# Fitting a nanobody to a helical face of a phage connector protein

A helical surface that mixes hydrocarbon with charge poses a double problem: a binder must cover the nonpolar side chains without stripping water from carboxylates that get nothing in return. Our target, a phage gp6-like head-tail connector protein from Clostridium, offers such a surface, with leucines and tyrosines beside a row of acidic residues.

Target sequence: MDLEQVKKFLRVDFSEDDTYITLLIDVAKEYIVDAVGKYDETSARYKLLLFNIVSTLYENRQYTIDRSNEKVAYTLKSIILQLQL

Starting nanobody (VHH): QVQLQESGGGLVQAGGSLRLSCAASGSSSSFYSMGWYRQAPGKEREFVAAILRSGGTFYADSVKGRFTISRDNAKNTVYLQMNSLKPEDTAVYYCAVLESSYSFRFYWGQGTQVTVSS

The two are predicted to dock like this:
Amino acid sequence: MDLEQVKKFLRVDFSEDDTYITLLIDVAKEYIVDAVGKYDETSARYKLLLFNIVSTLYENRQYTIDRSNEKVAYTLKSIILQLQL
Amino acid sequence: QVQLQESGGGLVQAGGSLRLSCAASGSSSSFYSMGWYRQAPGKEREFVAAILRSGGTFYADSVKGRFTISRDNAKNTVYLQMNSLKPEDTAVYYCAVLESSYSFRFYWGQGTQVTVSS
């Protein structure tokens, strides 16, 4: 997953957050490997999972992000469980 | 449930050093990421540095080469060694941790003031 693809998904067109977004990509991959056992860069489902994790984490850097973002977390858990089968 | 305790902030002259610490306590024993953000008056909170459970480190361009992040996983503590401080580094510094769980929860400290006088 390259930085420019993730930036397009996030609708970020500036470079000031590039290092932070790169961190979030690596965090998302670690999380996916922990949860599923691998990360497959060619899989649309893995890409969608990574995009959603990075988007959630990127929004959370804003102090206004609600700690009870439970609907997003539940959706991510559901995708993860499906990938583990 | 996760409580963060920051320390090490203060007033320092330009060119000086400070070491920030943030100890995490609560029900969780591990974190994917531990790091530091900062917010100057009238500005948005910005990323400073982070360290992954695997040991990988990330730094904002503005602090690279001057700041060093480290973590002690046994103590769930993250450190930020800040050297060659500049007045531009003046801000409230917030510890942030990403809990290793399906919830993707960030936890934030209350912040510690760092003031660098010219």

The structures here are computed, and every effect comes from comparing predicted interfaces, with nothing measured. Numbering runs sequentially along each chain and follows no antibody scheme. Substitutions are always in the binder, and target residues are marked as such. Each step modifies the template, the best design so far, and is judged against it.

## CDR1 and CDR2 along the acidic helix

Step 1 is Y32W/S54A, and all told, the variant is predicted to bind more weakly. In the template, Y32 of CDR1 lies against target Y31 and hydrogen-bonds to target D34, while S54 of CDR2 hydrogen-bonds to target E30. Both hydroxyls go at once, and the variant cannot be placed reliably, so we cannot say which change matters.

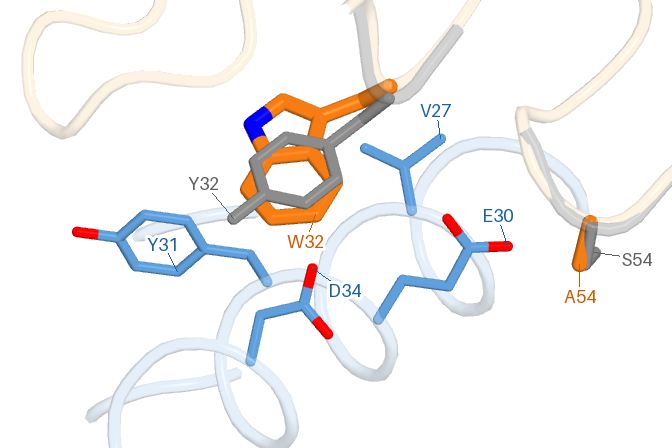
Y32W/S54A near target E30, Y31 and D34, with old side chains gray, new ones orange and target residues blue. Only one of the repeated predictions is pictured each time, with dashes for its possible hydrogen bonds; the text goes by what most predictions agree on, which may be fewer bonds.

In step 2, Y32W/A50I/Y102Q appears to impair predicted binding. The small A50 of CDR2 touches target L23, and Y102 of CDR3 covers target Y31, A35, K77 and I80. Isoleucine might crowd the first site and glutamine leave the second exposed, but the complex is too uncertain to tell.

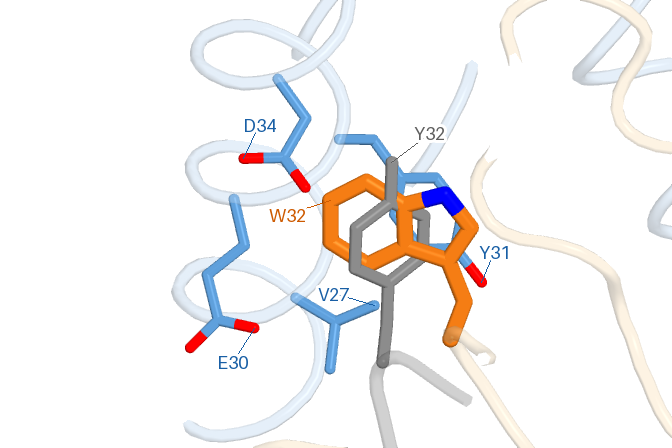
Y32W beside target V27, E30, Y31 and D34.

For step 3, L52K/F58V, the computation gives weaker binding. In CDR2, L52 rests on target L23 and E30, and F58 spreads over target T22, L23 and D26. A lysine might seem suited to this acidic helix, but the pair of changes thins the nonpolar cover over target L23, and no dependable binding mode emerges.

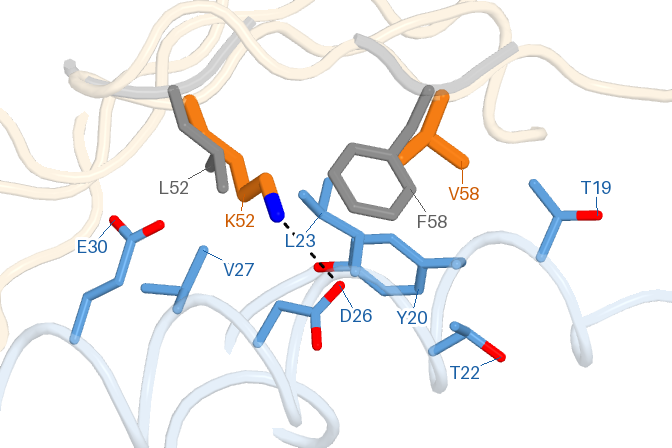
L52K/F58V facing target T22, L23, D26 and E30.

Should Y32P/L52F/L98I be adopted in step 4, the target is expected to be held more weakly. Proline removes the ring and hydroxyl that meet target Y31 and D34, phenylalanine adds bulk near target L23, and isoleucine reshapes the CDR3 contact with target L57. With the geometry unresolved, all three remain suspects.

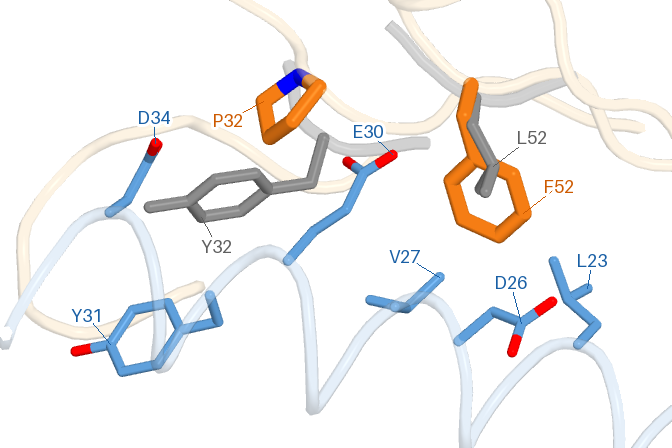
Y32P/L52F laid onto the earlier design's pose, near target L23, E30, Y31 and D34.

Step 5 makes R53Y alone, and predicted affinity is lower than the template's. R53 in CDR2 forms a salt bridge with target D34, which neutral tyrosine cannot reproduce. The variant has no trustworthy placement, suggesting that this charge pair helps to position the starting design.

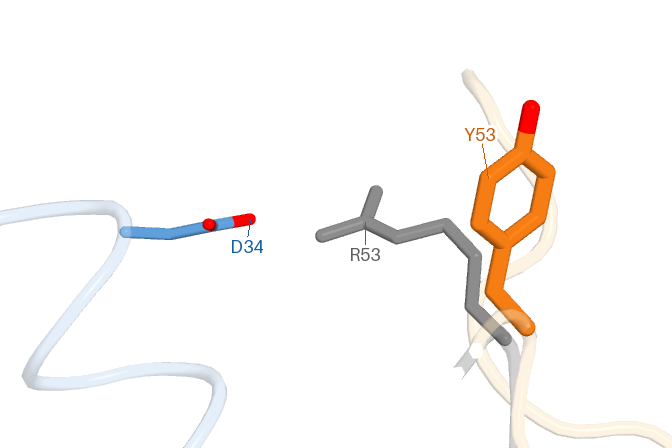
R53Y laid onto the earlier design's pose, with target D34.

## The ring positions of CDR2 and CDR3

The computed outcome of step 6, F58N/F104Y, is a loss. Asparagine withdraws the ring from target L23. F104 in CDR3 sits among target Y31, I53 and L76, largely nonpolar surroundings where an added hydroxyl may lack a partner. Either could account for the poorly defined complex.

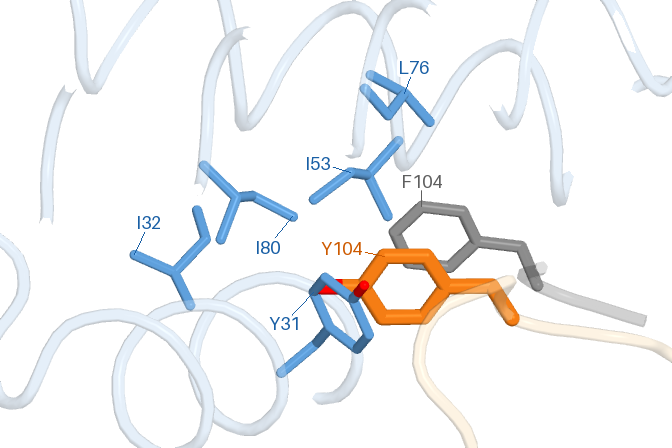
F104Y laid onto the earlier design's pose, among target Y31, I53, L76 and I80.

Step 7 brings Y32V/L52F/Y102W, a variant predicted to bind more weakly overall. Valine gives up the hydrogen bond to target D34, while larger side chains face target L23 and K77. No reliable arrangement shows how they fit, and the starting design remains the template.

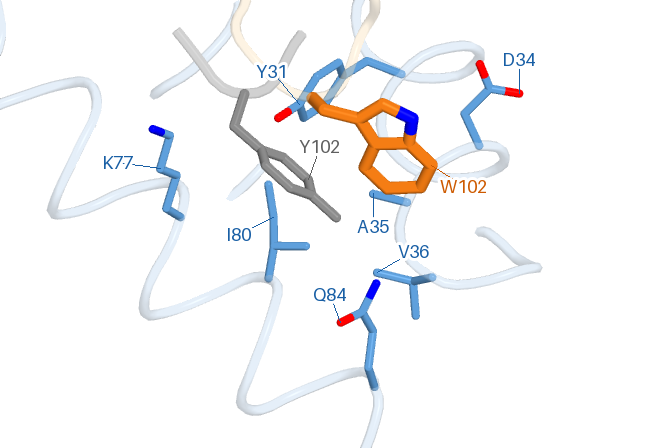
Y102W laid onto the earlier design's pose, near target Y31, A35, K77 and I80.

In step 8, G56S/F58Y/L98W appears to improve predicted binding. Y58 keeps the ring's contacts with target T22, L23 and D26, reaches target T19, and hydrogen-bonds to target D26. W98 meets target L57 as leucine did, and position 56 has no stable contact either way. Elsewhere, R53 gains a salt bridge to target E30 as S54 loses its bond there, and F106 leaves target L57 and N60. The new hydroxyl is a plausible, though unisolated, cause. This variant becomes the template.

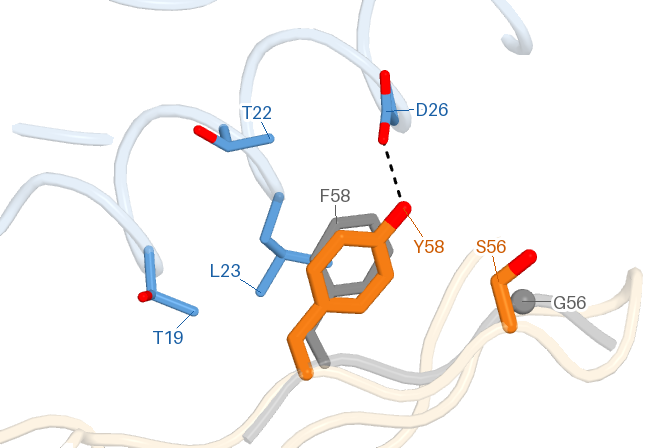
G56S/F58Y with target T19, T22, L23 and D26.

Step 9, Y32F/S103T, gives essentially unaltered computed binding. F32 still lies against target E30, Y31 and D34 but cannot make the hydrogen bond. Position 103 only grazes target A73, before and after, and W98 picks up target L24. The hydroxyl at 32 seems dispensable, perhaps because water serves the carboxylate equally well. The template stays.

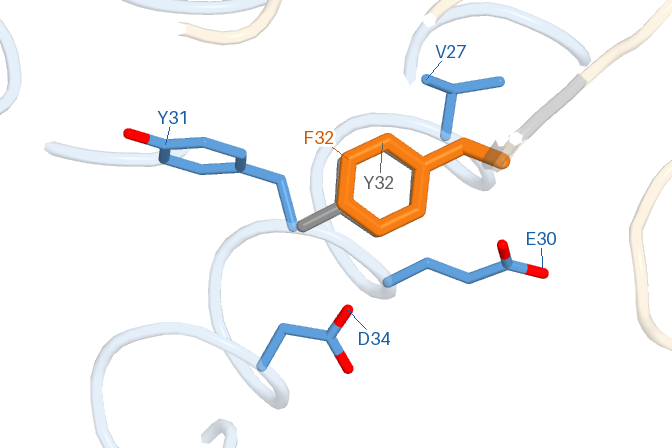
Y32F against target E30, Y31 and D34.

With Y58N/F104Y in step 10, the target is expected to be held far more weakly. As in step 6, the complex becomes uncertain. Asparagine can donate a hydrogen bond but cannot span target T19, T22, L23 and D26 as tyrosine does. The accompanying hydroxyl at 104, near target I53, L57 and L76, may add to the cost.

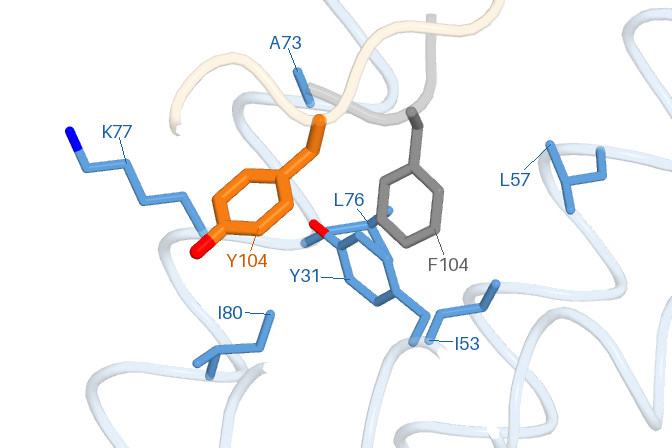
F104Y among target Y31, I53, L57 and L76.

For step 11, L52A/Y102W, predicted affinity is similar, and the template is kept. A52 loses target L23 and only brushes target D26. W102 retains the backbone hydrogen bond to target Y31 and the contact with target K77, and adds target A73. Either both positions tolerate these changes or a loss and a gain cancel.

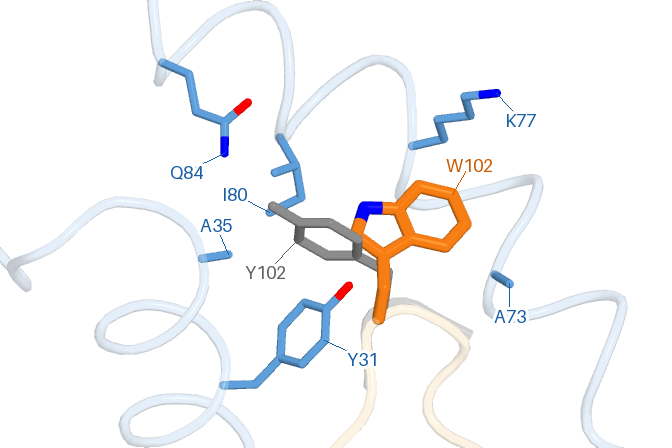
Y102W near target Y31, A73 and K77.

The computed outcome of step 12, L52P/S54G/Y58A, is a large loss. S54 has no persistent contact in this template, and step 11 suggests that 52 can shrink. That points toward the missing ring over target L23 and its bond to target D26, although proline and glycine could also distort CDR2. The variant has no well-defined position on the target.

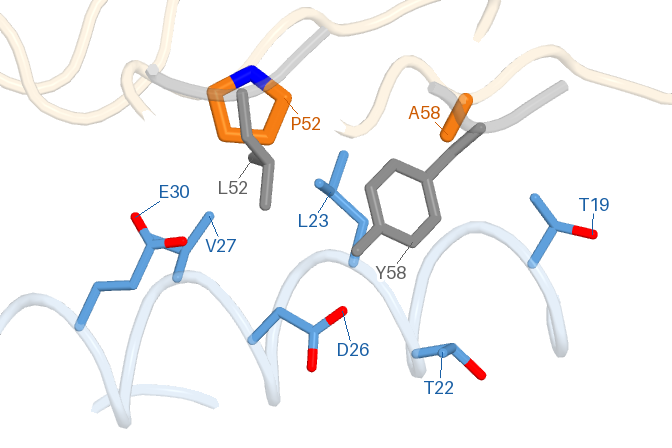
L52P/Y58A facing target T22, L23 and D26.

Step 13 is Y58N/S100D/F104Y, predicted on balance to bind far more weakly, again without a reliable complex. S100 in CDR3 has no stable contact, and an aspartate there does not rescue the pair from step 10. Since F104Y always accompanies asparagine at 58, its own effect is unknown.

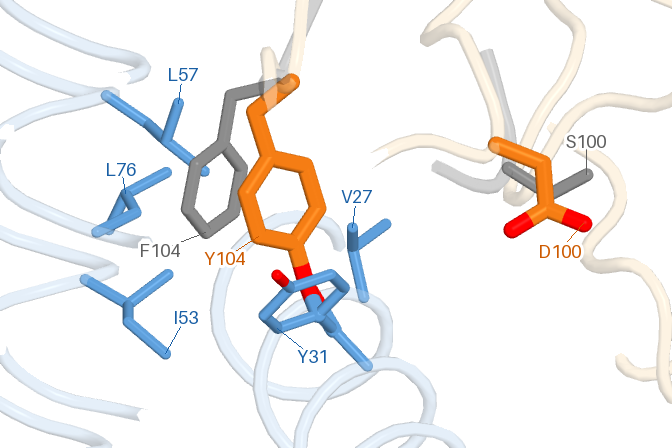
S100D/F104Y with target Y31, I53, L57 and L76.

## CDR3 across target Y31 and L57

In step 14, W98F/F106W appears to improve predicted binding. The smaller F98 keeps target L57 and adds target V27 and Y31. F106 had no lasting contact, whereas W106 lies against target L24 and L57 and hydrogen-bonds to target Y20 and the backbone of target L57. Moving the larger ring from 98 to 106 seems to fit this hydrophobic patch better, though the two changes are not separated.

The neighbors adjust too: F104 gains target A73 and I80, and L52 gains target D26. The R53 salt bridge to target E30, the Y58 contact with target T19 and the Y102 backbone bond to target Y31 disappear. The variant is the new template.

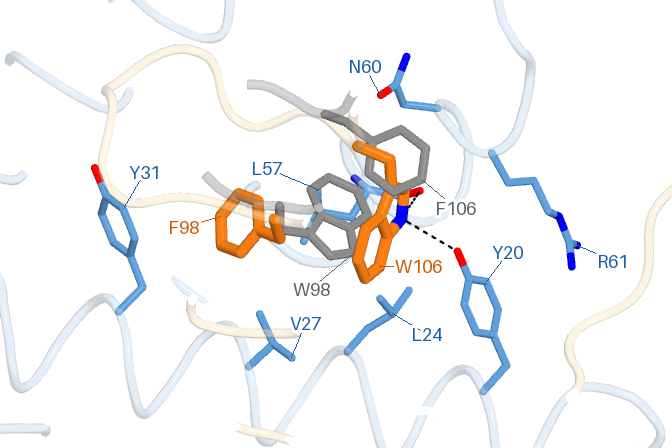
W98F/F106W among target Y20, L24, V27, Y31 and L57.

Step 15, E99R/S101T, leaves computed binding about the same. E99 only skims target Y31, and R99 finds no steady partner, so the charge reversal has little to act on. Position 101 bonds to target Y31 through its backbone, which threonine supplies as well as serine. Neither substitution is carried forward.

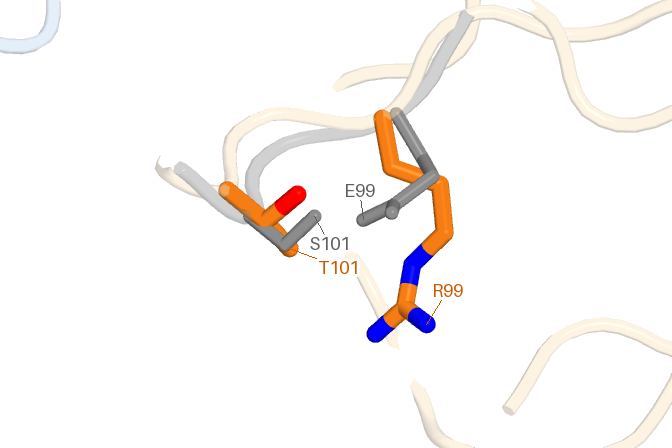
E99R/S101T, with no target residue close enough to be drawn.

## CDR2 over target L23 and D26

Should Y58S be adopted in step 16, the target is expected to be held far more weakly. Serine keeps a hydroxyl but lacks the ring that covers target T22 and L23 and carries that hydroxyl out to target D26. This change alone leaves the complex undefined. Since phenylalanine supported a complex and valine, asparagine and alanine variants all fared badly, the ring seems to be the essential feature.

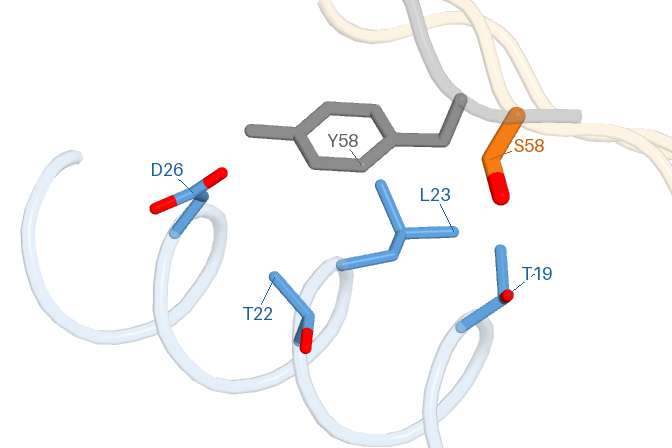
Y58S facing target T19, T22, L23 and D26.

For step 17, L52Y/Y58D/W106Y, predicted affinity is much lower, with no credible placement. Aspartate removes the ring at 58 and brings negative charge toward target D26, which could be explanation enough. We therefore learn little about tyrosine at 52, beside target L23 and E30, or at 106, where tryptophan met target Y20, L24 and L57.

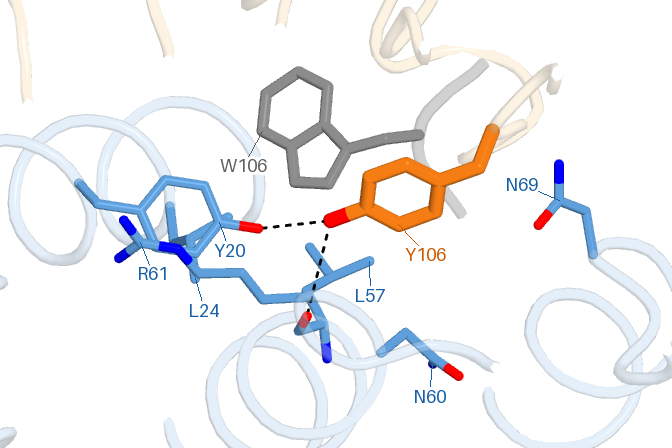
W106Y near target Y20, L24, L57 and N60.

The computed outcome of step 18, A50N, is a gain. N50 touches target L23 just as alanine did and forms no new hydrogen bond to the target. Elsewhere, S33 now meets target V27 and W106 reaches target N60. The binder may settle a little differently, but the contacts at 50 do not explain the result. A50N joins the template.

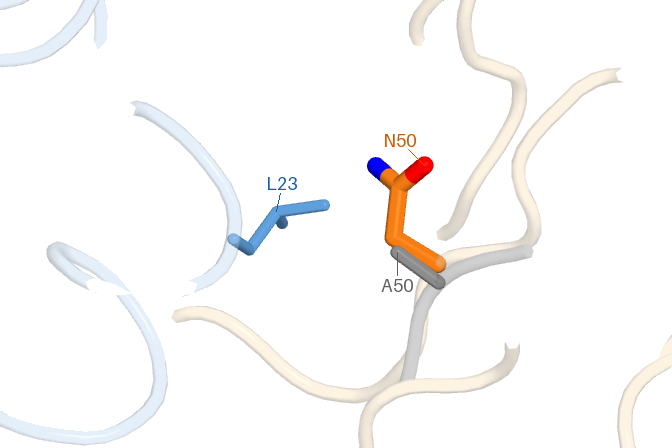
A50N beside target L23.

## The rim around target D34

Step 19 is Y32F/E99F/S100R, and taken together, the variant is predicted to bind more strongly. S100 only grazed target Y31. R100 lies along target Y31, D34 and A35, forms a salt bridge with target D34 and hydrogen-bonds to that residue's backbone. F32 keeps its ring contacts but drops its bond to target D34, F99 remains marginal, and W106 loses its bond to the backbone of target L57. Arginine, with a nonpolar stem and a charged tip, is the likeliest contributor, though it is not tested alone. All three substitutions are kept.

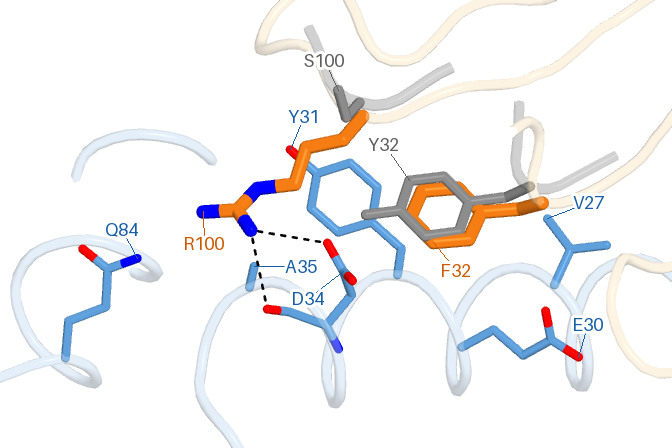
Y32F/S100R around target E30, Y31, D34 and A35.

## What this target asks of a binder

The step 19 variant is the best overall, with a confidently modelled interface and far better predicted binding than the start. It carries Y32F/A50N/G56S/F58Y/L98F/E99F/S100R/F106W.

Final sequence: QVQLQESGGGLVQAGGSLRLSCAASGSSSSFFSMGWYRQAPGKEREFVANILRSGSTYYADSVKGRFTISRDNAKNTVYLQMNSLKPEDTAVYYCAVFFRSYSFRWYWGQGTQVTVSS

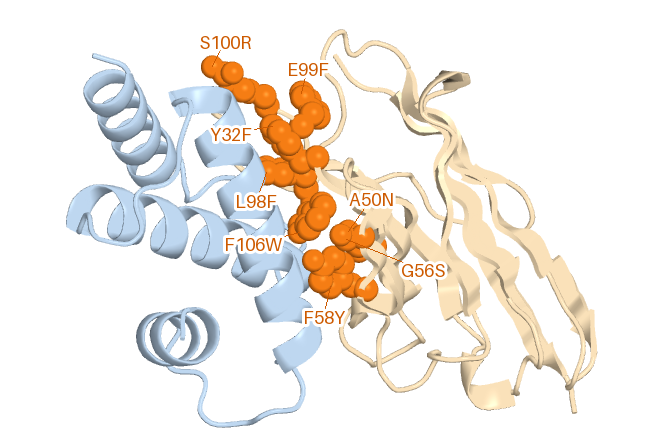
The final complex, with the target pale blue, the binder pale orange and side chains that differ from the start as orange spheres.

The predictions favor a broad aromatic surface. The clearest requirement is a ring at 58 over target T22 and L23, preferably tyrosine to reach target D26. In CDR3, they favor F98 against target V27, Y31 and L57 together with W106 against target Y20, L24 and L57. F104 fills the patch around target I53, L76 and I80, and Y102 covers target K77. The unchanged framework residues Y37, F47 and W108 extend the interface over target Y20, L23 and R61.

Around this core, the models favor arginine that can reach a carboxylate. Target D34 pairs with R53 at the start and with R100 in the final design, where R105 also pairs with target D66. Position 32 accepts tyrosine or phenylalanine, and asparagine is preferred to alanine at 50 for unclear reasons.

Above all, the predictions argue against small or nonaromatic residues at 58, and against removing an arginine that is engaged in a salt bridge. Bulky residues, lysine or proline at 52, and tryptophan, proline or valine at 32, appear only in poorer combinations, so they call for caution although none is individually shown to be harmful.